# Substitutions in a minibinder against 3-hydroxyacyl-CoA dehydrogenase

The target is the 3-hydroxyacyl-CoA dehydrogenase NAD binding domain protein from Strongyloidea.

Target sequence: MVSANSETTIGTVAVIGCGLMGTGITQVCLASGYIVNLCGRSEEKLIKSKEQLRTSLTKSASKKRGDVITEKDKENISEAVNAQMKHLELCTDIQSAVTDADYIIEAVVEKKEVKHKIFLEAQKYCPQ

Starting binder: QEEEDDSYRYLKVIYKKGGKIVEIVEFFADGSPRFVYEYPSPEIERLVRLLQRFLKRFVKRLKQ

Predicted structure:
């Protein structure tokens, strides 16, 4: 039943990592009505991501309105972006980001250590 | 190459309910599935579809 998660109709998403991928994920989630807890190790990097998000959301909103942008359009876009940005929380601590989140999004990277370990295991079965 | 390449990455989307993990969906950076429950709830499916659309556009822009 959709109404069971109304007003907070979409929910809260914790995004782990504030690089290019994480910032882009945050952008689309904010634009879709999610509350986003963006988590990163550096407060300075998080603030930079927040500034980039405002720019990206503004650019996206402008594109949706077509080629001609009036001064009233600019005001309406700014208000819409401000509303979206109110749903963004910046977190330097993973526990703070995930505790109240309905969803957690993280990018998992296969590290060289894992590939190296697999390679070493394969060598055990080679004739010597 | 062994540099950071999208082919070595996947996204993990965890759905929580009542403070407990209920569902986990994993898919590669190209959007193809890696692990899903058989009957995902509409809530996590909505988020997964949003992310898959994002990944398609994100990868396309990087190639341009």
């Amino acid at each position: 039943m959709v109404s069971a998660n109304s007003e907070t109709t979409i929910g809260t998403v914790a995004v782990i990592g504030c690089g290019l991928m994480g910032t882009g994920i945050t952008q689309v989630c904010l634009a879709s009505g999610y509350i986003v807890n963006l988590c990163g190790r550096s407060e300075e990097k998080l603030i930079k991501s927040k500034e980039q998000l405002r720019t990206s959301l503004t650019k996206s909103a402008s594109k949706k309105r077509g080629d001609v942008i009036t001064e009233k359009d600019k005001e309406n876009i700014s208000e819409a972006v401000n509303a979206q940005m109110k749903h963004l929380e910046l977190c330097t601590d993973i526990q703070s980001a995930v505790t109240d989140a309905d969803y957690i999004i993280e990018a998992v990277v296969e590290k060289k250590e894992v590939k190296h370990k697999i390679f070493l295991e394969a060598q055990k079965y080679c004739p010597q | 190459q062994e540099e950071e390449d999208d082919s070595y990455r996947y996204l993990k989307v965890i759905y929580k309910k009542g403070g407990k993990i209920v569902e986990i969906v994993e898919f590669f950076a190209d959007g193809s599935p890696r692990f899903v429950y058989e009957y995902p709830s509409p809530e996590i499916e909505r988020l997964v579809r949003l992310l898959q659309r994002f990944l398609k556009r994100f990868v396309k822009r990087l190639k341009q």

Every structure and binding outcome here comes from computation, not from experiment.

## The strands and the second helix

Step 1 makes K20E in the binder's second strand, where the lysine has no lasting contact with the target. In the modelled complex, the variant binds less favorably than the starting binder, which remains the working design. The glutamate only brushes target Q128, while binder Y10 loses its backbone hydrogen bond and packing with target V108. The local contacts do not explain this.

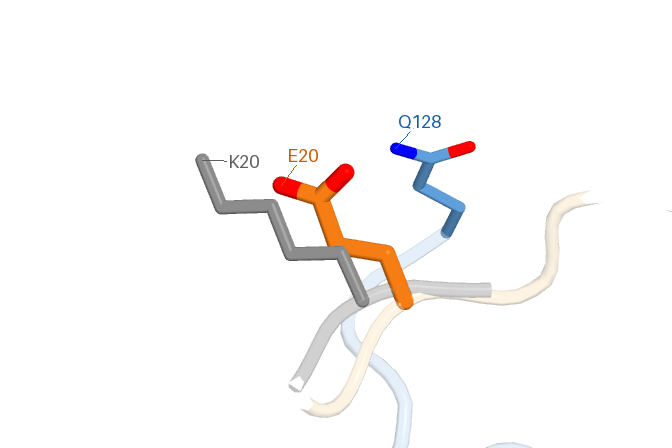
K20E near target Q128, with the old side chain gray, the new one orange and the target blue. The close-ups each come from a single predicted structure, whose polar contacts are dashed; the text follows the consensus of the predictions, so the two can differ.

Step 2 combines V13I and I14P in the first strand. Binder V13 rests against target I105, and I14 both touches target I104 and hydrogen-bonds to its backbone. The pair is predicted to leave a far weaker binder and is dropped. I13 turns to target Y103, P14 loses the backbone bond, and those to target V108 and E110 also vanish. Proline lacks an amide hydrogen and plausibly disrupts strand pairing, though neither substitution is tested alone.

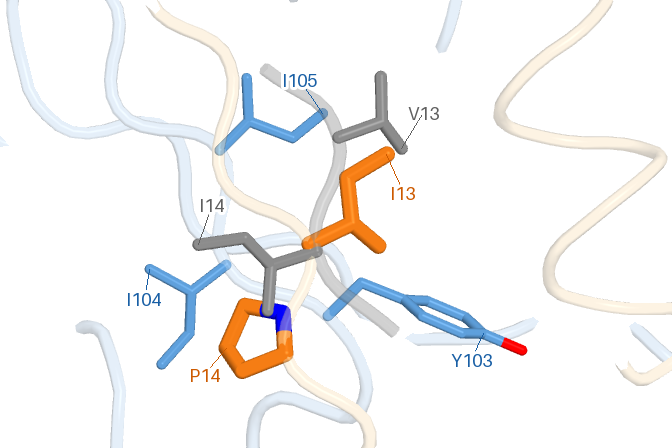
V13I and I14P with target Y103, I104 and I105.

Step 3 makes F58L in the second helix, where the ring lies against target L20 and M21. Our model suggests that this hinders recognition of the target, so F58 stays. Leucine scarcely reaches either residue, and is probably too small to cover this hydrophobic patch.

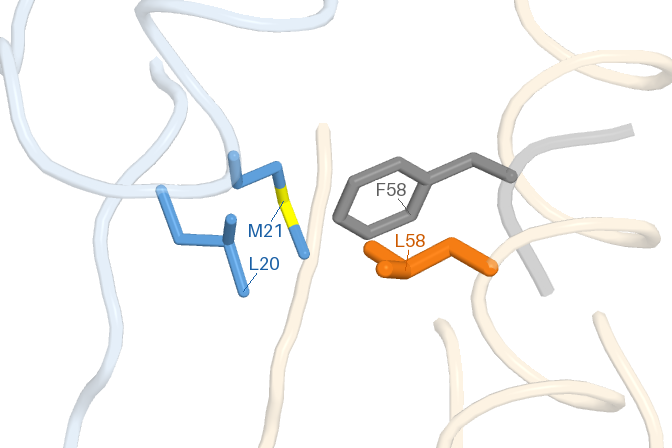
F58L with target L20 and M21.

Step 4 makes L50K in the same helix, replacing a leucine that meets target V28 and C29. The variant is predicted to bind about as well as the working design and is not adopted. The lysine hydrogen-bonds to target S32 as the binder settles into a different position. The new polar contact may offset the lost packing.

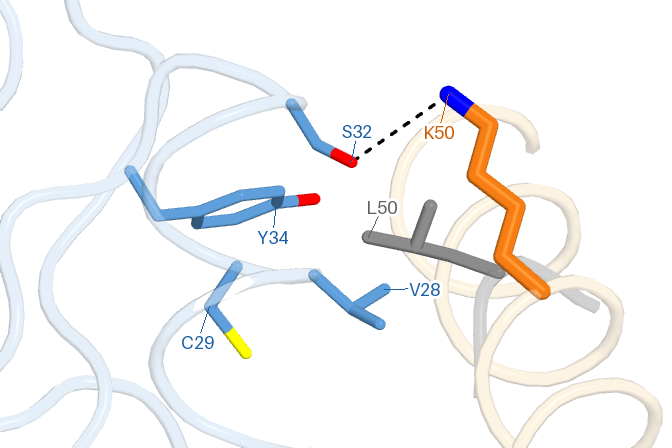
L50K with target V28, C29, S32 and Y34.

Step 5 makes V13F, at the first-strand valine touching target I105. The prediction classes it as affinity-reducing, and it is set aside. The ring reaches both target Y103 and I105, but binder Y10 loses its hold on target V108. Extra bulk here may unsettle the strand further along.

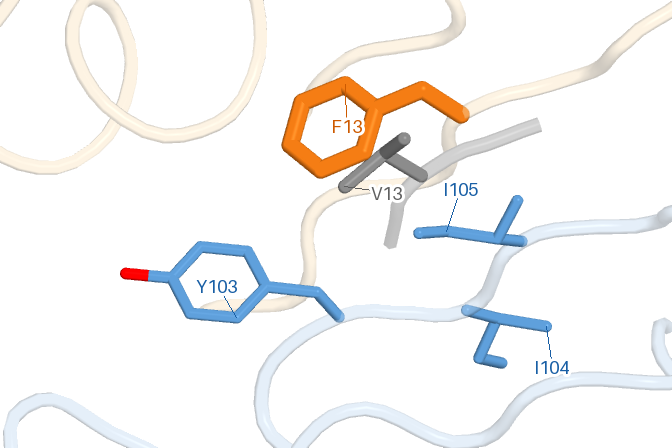
V13F with target Y103, I104 and I105.

## Where the first helix meets the first strand

Step 6 makes R9M in the first strand, where arginine only grazes target V108 and V109. In the modelled complex, the variant binds more favorably and becomes the working design. Methionine nestles against target M21 and V109, and its flexible, nonpolar chain likely suits these hydrophobic neighbors better than a charged one.

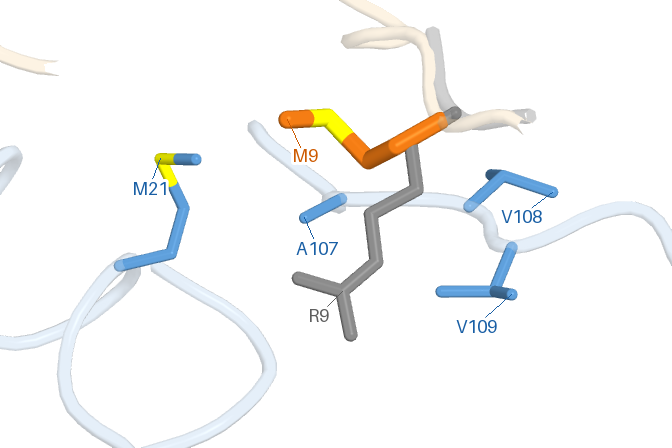
R9M with target M21, A107, V108 and V109.

Step 7 combines Y8D and K12Y. Binder Y8, ending the first helix, touches target E110 and K112 and bonds to the E110 backbone, while binder K12 pairs with the backbone of target E106. The substitutions are expected to leave a weaker binder and are dropped. Y12 keeps its backbone bond and reaches target F119, but D8 disengages and binder Y10 releases target V108. Fraying at this end of the strand may be the cause, though the two effects cannot be separated.

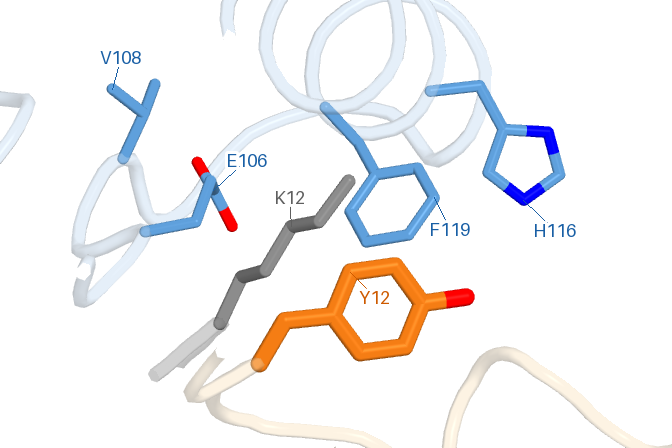
K12Y with target E106, V108, H116 and F119.

Step 8 combines Y8S, at that same tyrosine, with L11I, at a first-strand leucine touching target I25 and A107. Our model suggests that the pair enhances recognition, and both join R9M in the working design. S8 retains the backbone bond to target E110 and meets K111, while I11 keeps the leucine's partners. Binder M9 now reaches target V114, and binder F58 and L62 reach target I118. A smaller residue at 8 or a strand-favoring isoleucine at 11 may allow a closer fit, but neither can be credited alone.

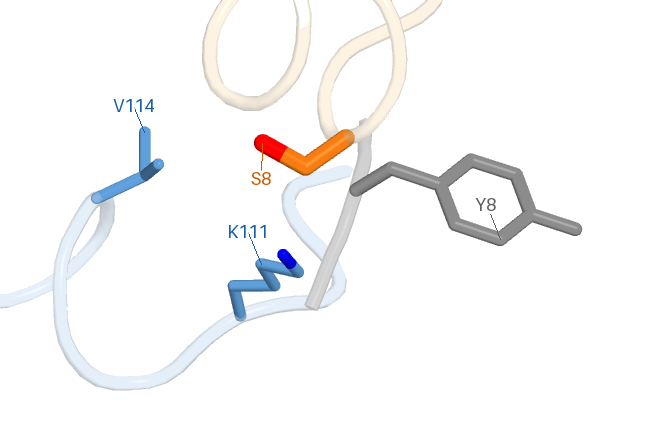
Y8S with target K111 and V114, the old binder superimposed on the new pose.

## The paired strand and its surroundings

Step 9 combines Y10R and L47M. Binder Y10 pairs with the backbone of target V108 and leans on V108 and E110, while L47, in the second helix, contacts target Y34, Y103 and I105. The variant is predicted to bind far worse and is dropped. R10 forms a salt bridge with target E110 but gives up packing against V108, and M47 adds target C29. Contacts with target A107, K111 and V114 disappear, and these losses seem to outweigh the gains.

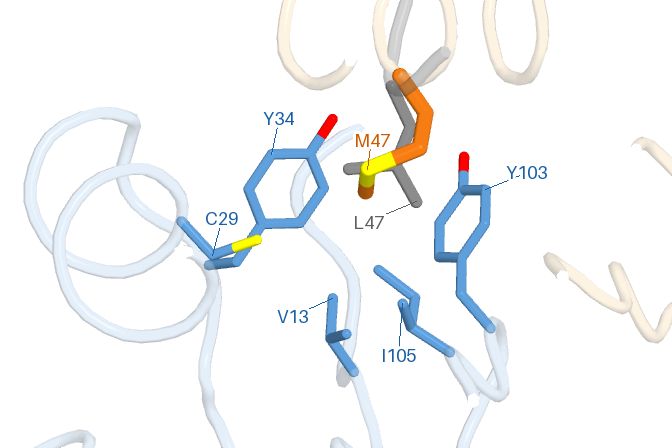
L47M with target V13, C29, Y34, Y103 and I105.

Step 10 makes K16R in the first strand. The lysine hydrogen-bonds to the backbones of target V98 and T99, pairs its own backbone with D102 and touches I104. The computed classification is affinity-reducing, so K16 stays. Arginine keeps everything except the T99 bond, suggesting that lysine's compact amino group fits this site better than a broad guanidinium.

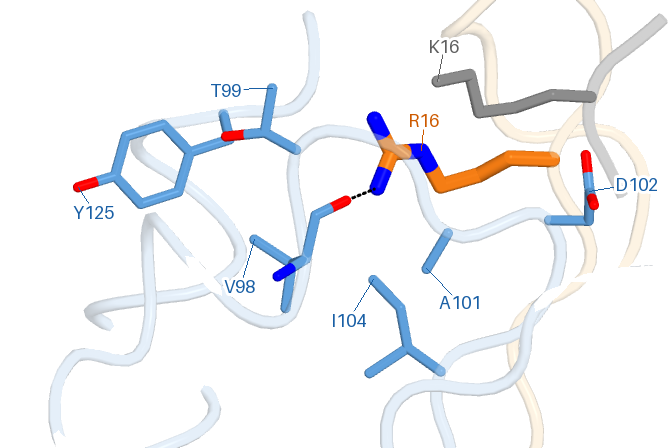
K16R with target V98, T99, D102 and I104.

Step 11 makes Y10L, replacing the ring beside target V108 and E110. In the modelled complex, the variant binds far less favorably than the working design and is discarded. Leucine makes only glancing contacts and loses the backbone bond to V108, while binder M9 leaves target V109 and V114. The tyrosine probably helps seat this whole stretch of strand.

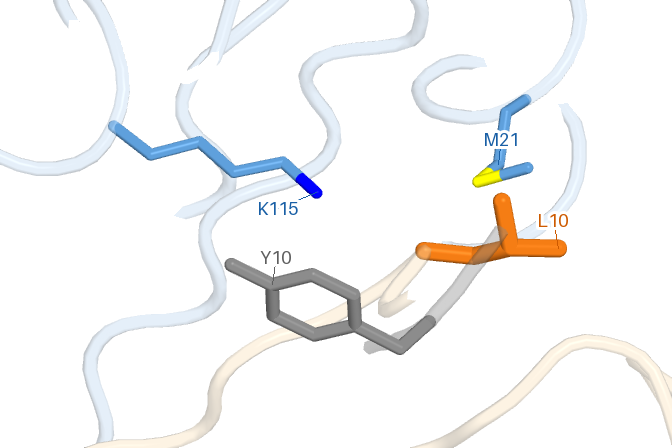
Y10L with target M21 and K115, the old binder superimposed on the new pose.

Step 12 makes Y10R alone, at the same tyrosine. It is predicted to leave a far weaker binder, and Y10 stays. The backbone bond to target V108 survives, but side-chain packing is lost and no salt bridge forms. Contacts with target K111, V114 and I118 also go. Backbone pairing apparently cannot make up for the missing ring.

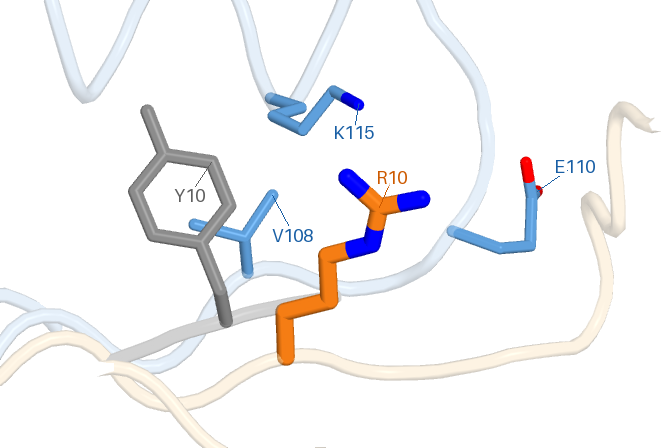
Y10R with target V108, E110 and K115.

Step 13 makes L47M alone, at the leucine among target Y34, Y103 and I105. Our model suggests that it hinders recognition, and it is dropped. Methionine keeps those partners and again adds C29, yet binder S8 and M9 lose packing with target V109, K111 and V114. The longer side chain may gain locally at the expense of the far end of the interface.

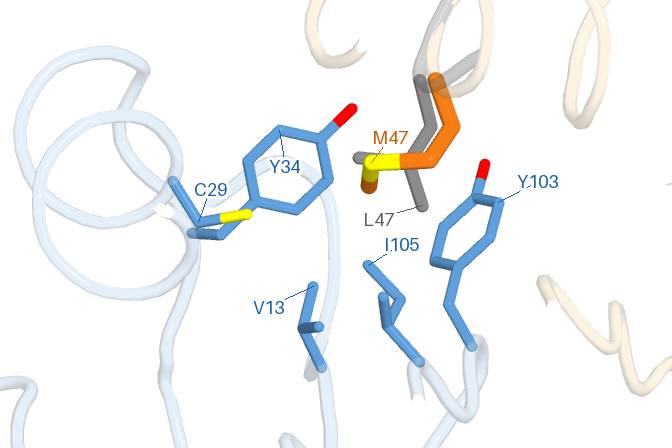
L47M with target C29, Y34, Y103 and I105.

Step 14 combines D5Q and I14W. Binder D5, in the first helix, forms a salt bridge with target K117, and I14 holds target I104 through backbone and side chain. The variant is predicted to bind far worse and is discarded. Q5 loses the bridge, while W14 keeps I104 and adds target F119. The binder moves, releasing target A107, K111 and V114. Lost charge, added bulk or both could be responsible.

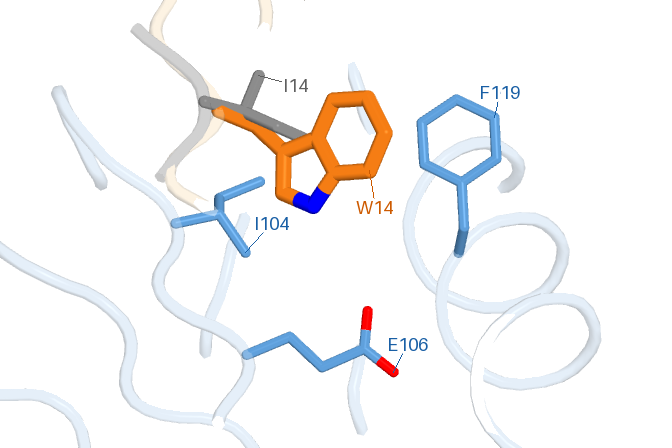
I14W with target I104, E106 and F119, the old binder superimposed on the new pose.

Step 15 makes F27I in the second strand, at a residue with no persistent target contact. The prediction classes it as strongly affinity-reducing, so F27 stays. Isoleucine does not engage the target either, but packing with target A107 and V114 is lost, as is the salt bridge from binder R34 to target E110. Direct contacts offer no explanation, although the ring may support the binder's own fold.

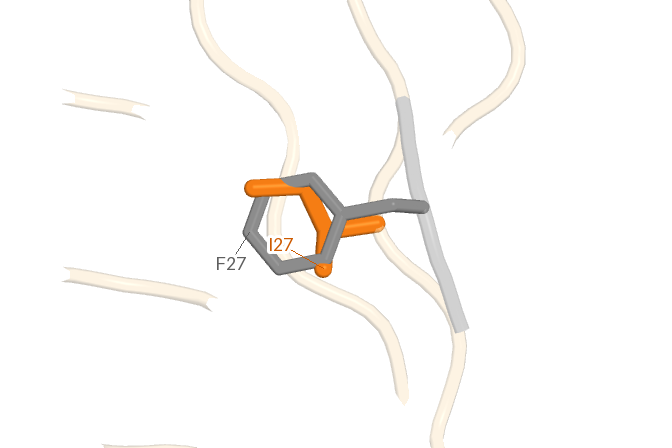
F27I, the old binder superimposed on the new pose, with no target residue near enough to draw.

Step 16 combines Y10R, at the tyrosine beside target V108 and E110, with I44L, at a second-helix residue that just skims target Y103. In the modelled complex, the variant binds far less favorably and is dropped. L44 settles against Y103, and R10 bridges to target E110 but sits near the like charge of K115. Since Y10R alone is very costly, it probably accounts for much of the decline.

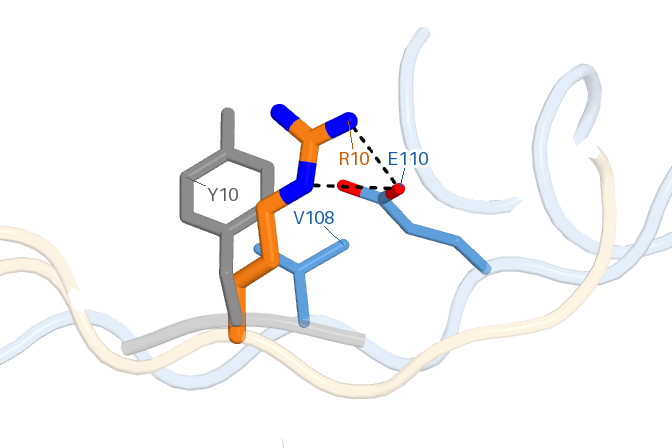
Y10R with target V108 and E110.

## The whole interface

The best design carries Y8S, R9M and L11I. It is predicted to bind far better than the starting binder, and its interface is modelled with confidence.

Final binder: QEEEDDSSMYIKVIYKKGGKIVEIVEFFADGSPRFVYEYPSPEIERLVRLLQRFLKRFVKRLKQ

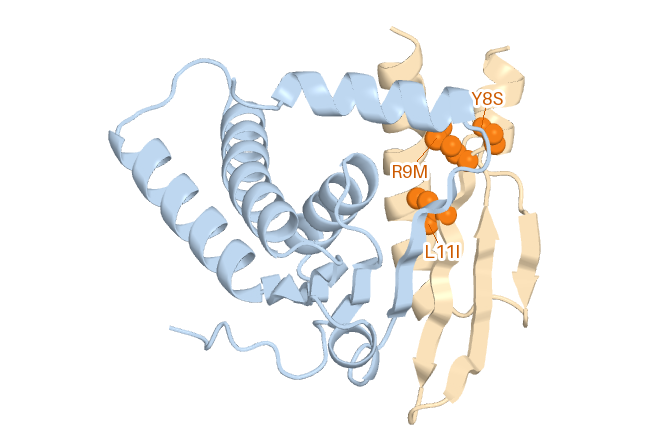
The final complex, with the target pale blue, the binder pale orange and the changed side chains as orange spheres.

The predictions favor a binder that lays a strand along target D102 to E110, with backbone hydrogen bonds from binder positions 8, 10, 12, 14 and 16. Along it they prefer nonpolar methionine at 9, tyrosine at 10 and lysine at 16, with serine at 8 and isoleucine at 11 favored as a pair.

Beside the strand, binder L47, L51, F54, F58 and L62 supply a hydrophobic helix face, with leucine preferred to methionine at 47 and an aromatic ring to leucine at 58. Position 50 tolerates lysine. Binder E4, D5 and R34 add salt bridges to target K111, K117 and E110, respectively, though none is tested in isolation.

The predictions argue against replacing Y10 or F27, against phenylalanine at 13 and against glutamate at 20. Proline or tryptophan at 14, aspartate at 8 and loss of the charge at 5 are suspect, but appear only in combinations. A new local contact tends not to help when the paired strand loosens elsewhere.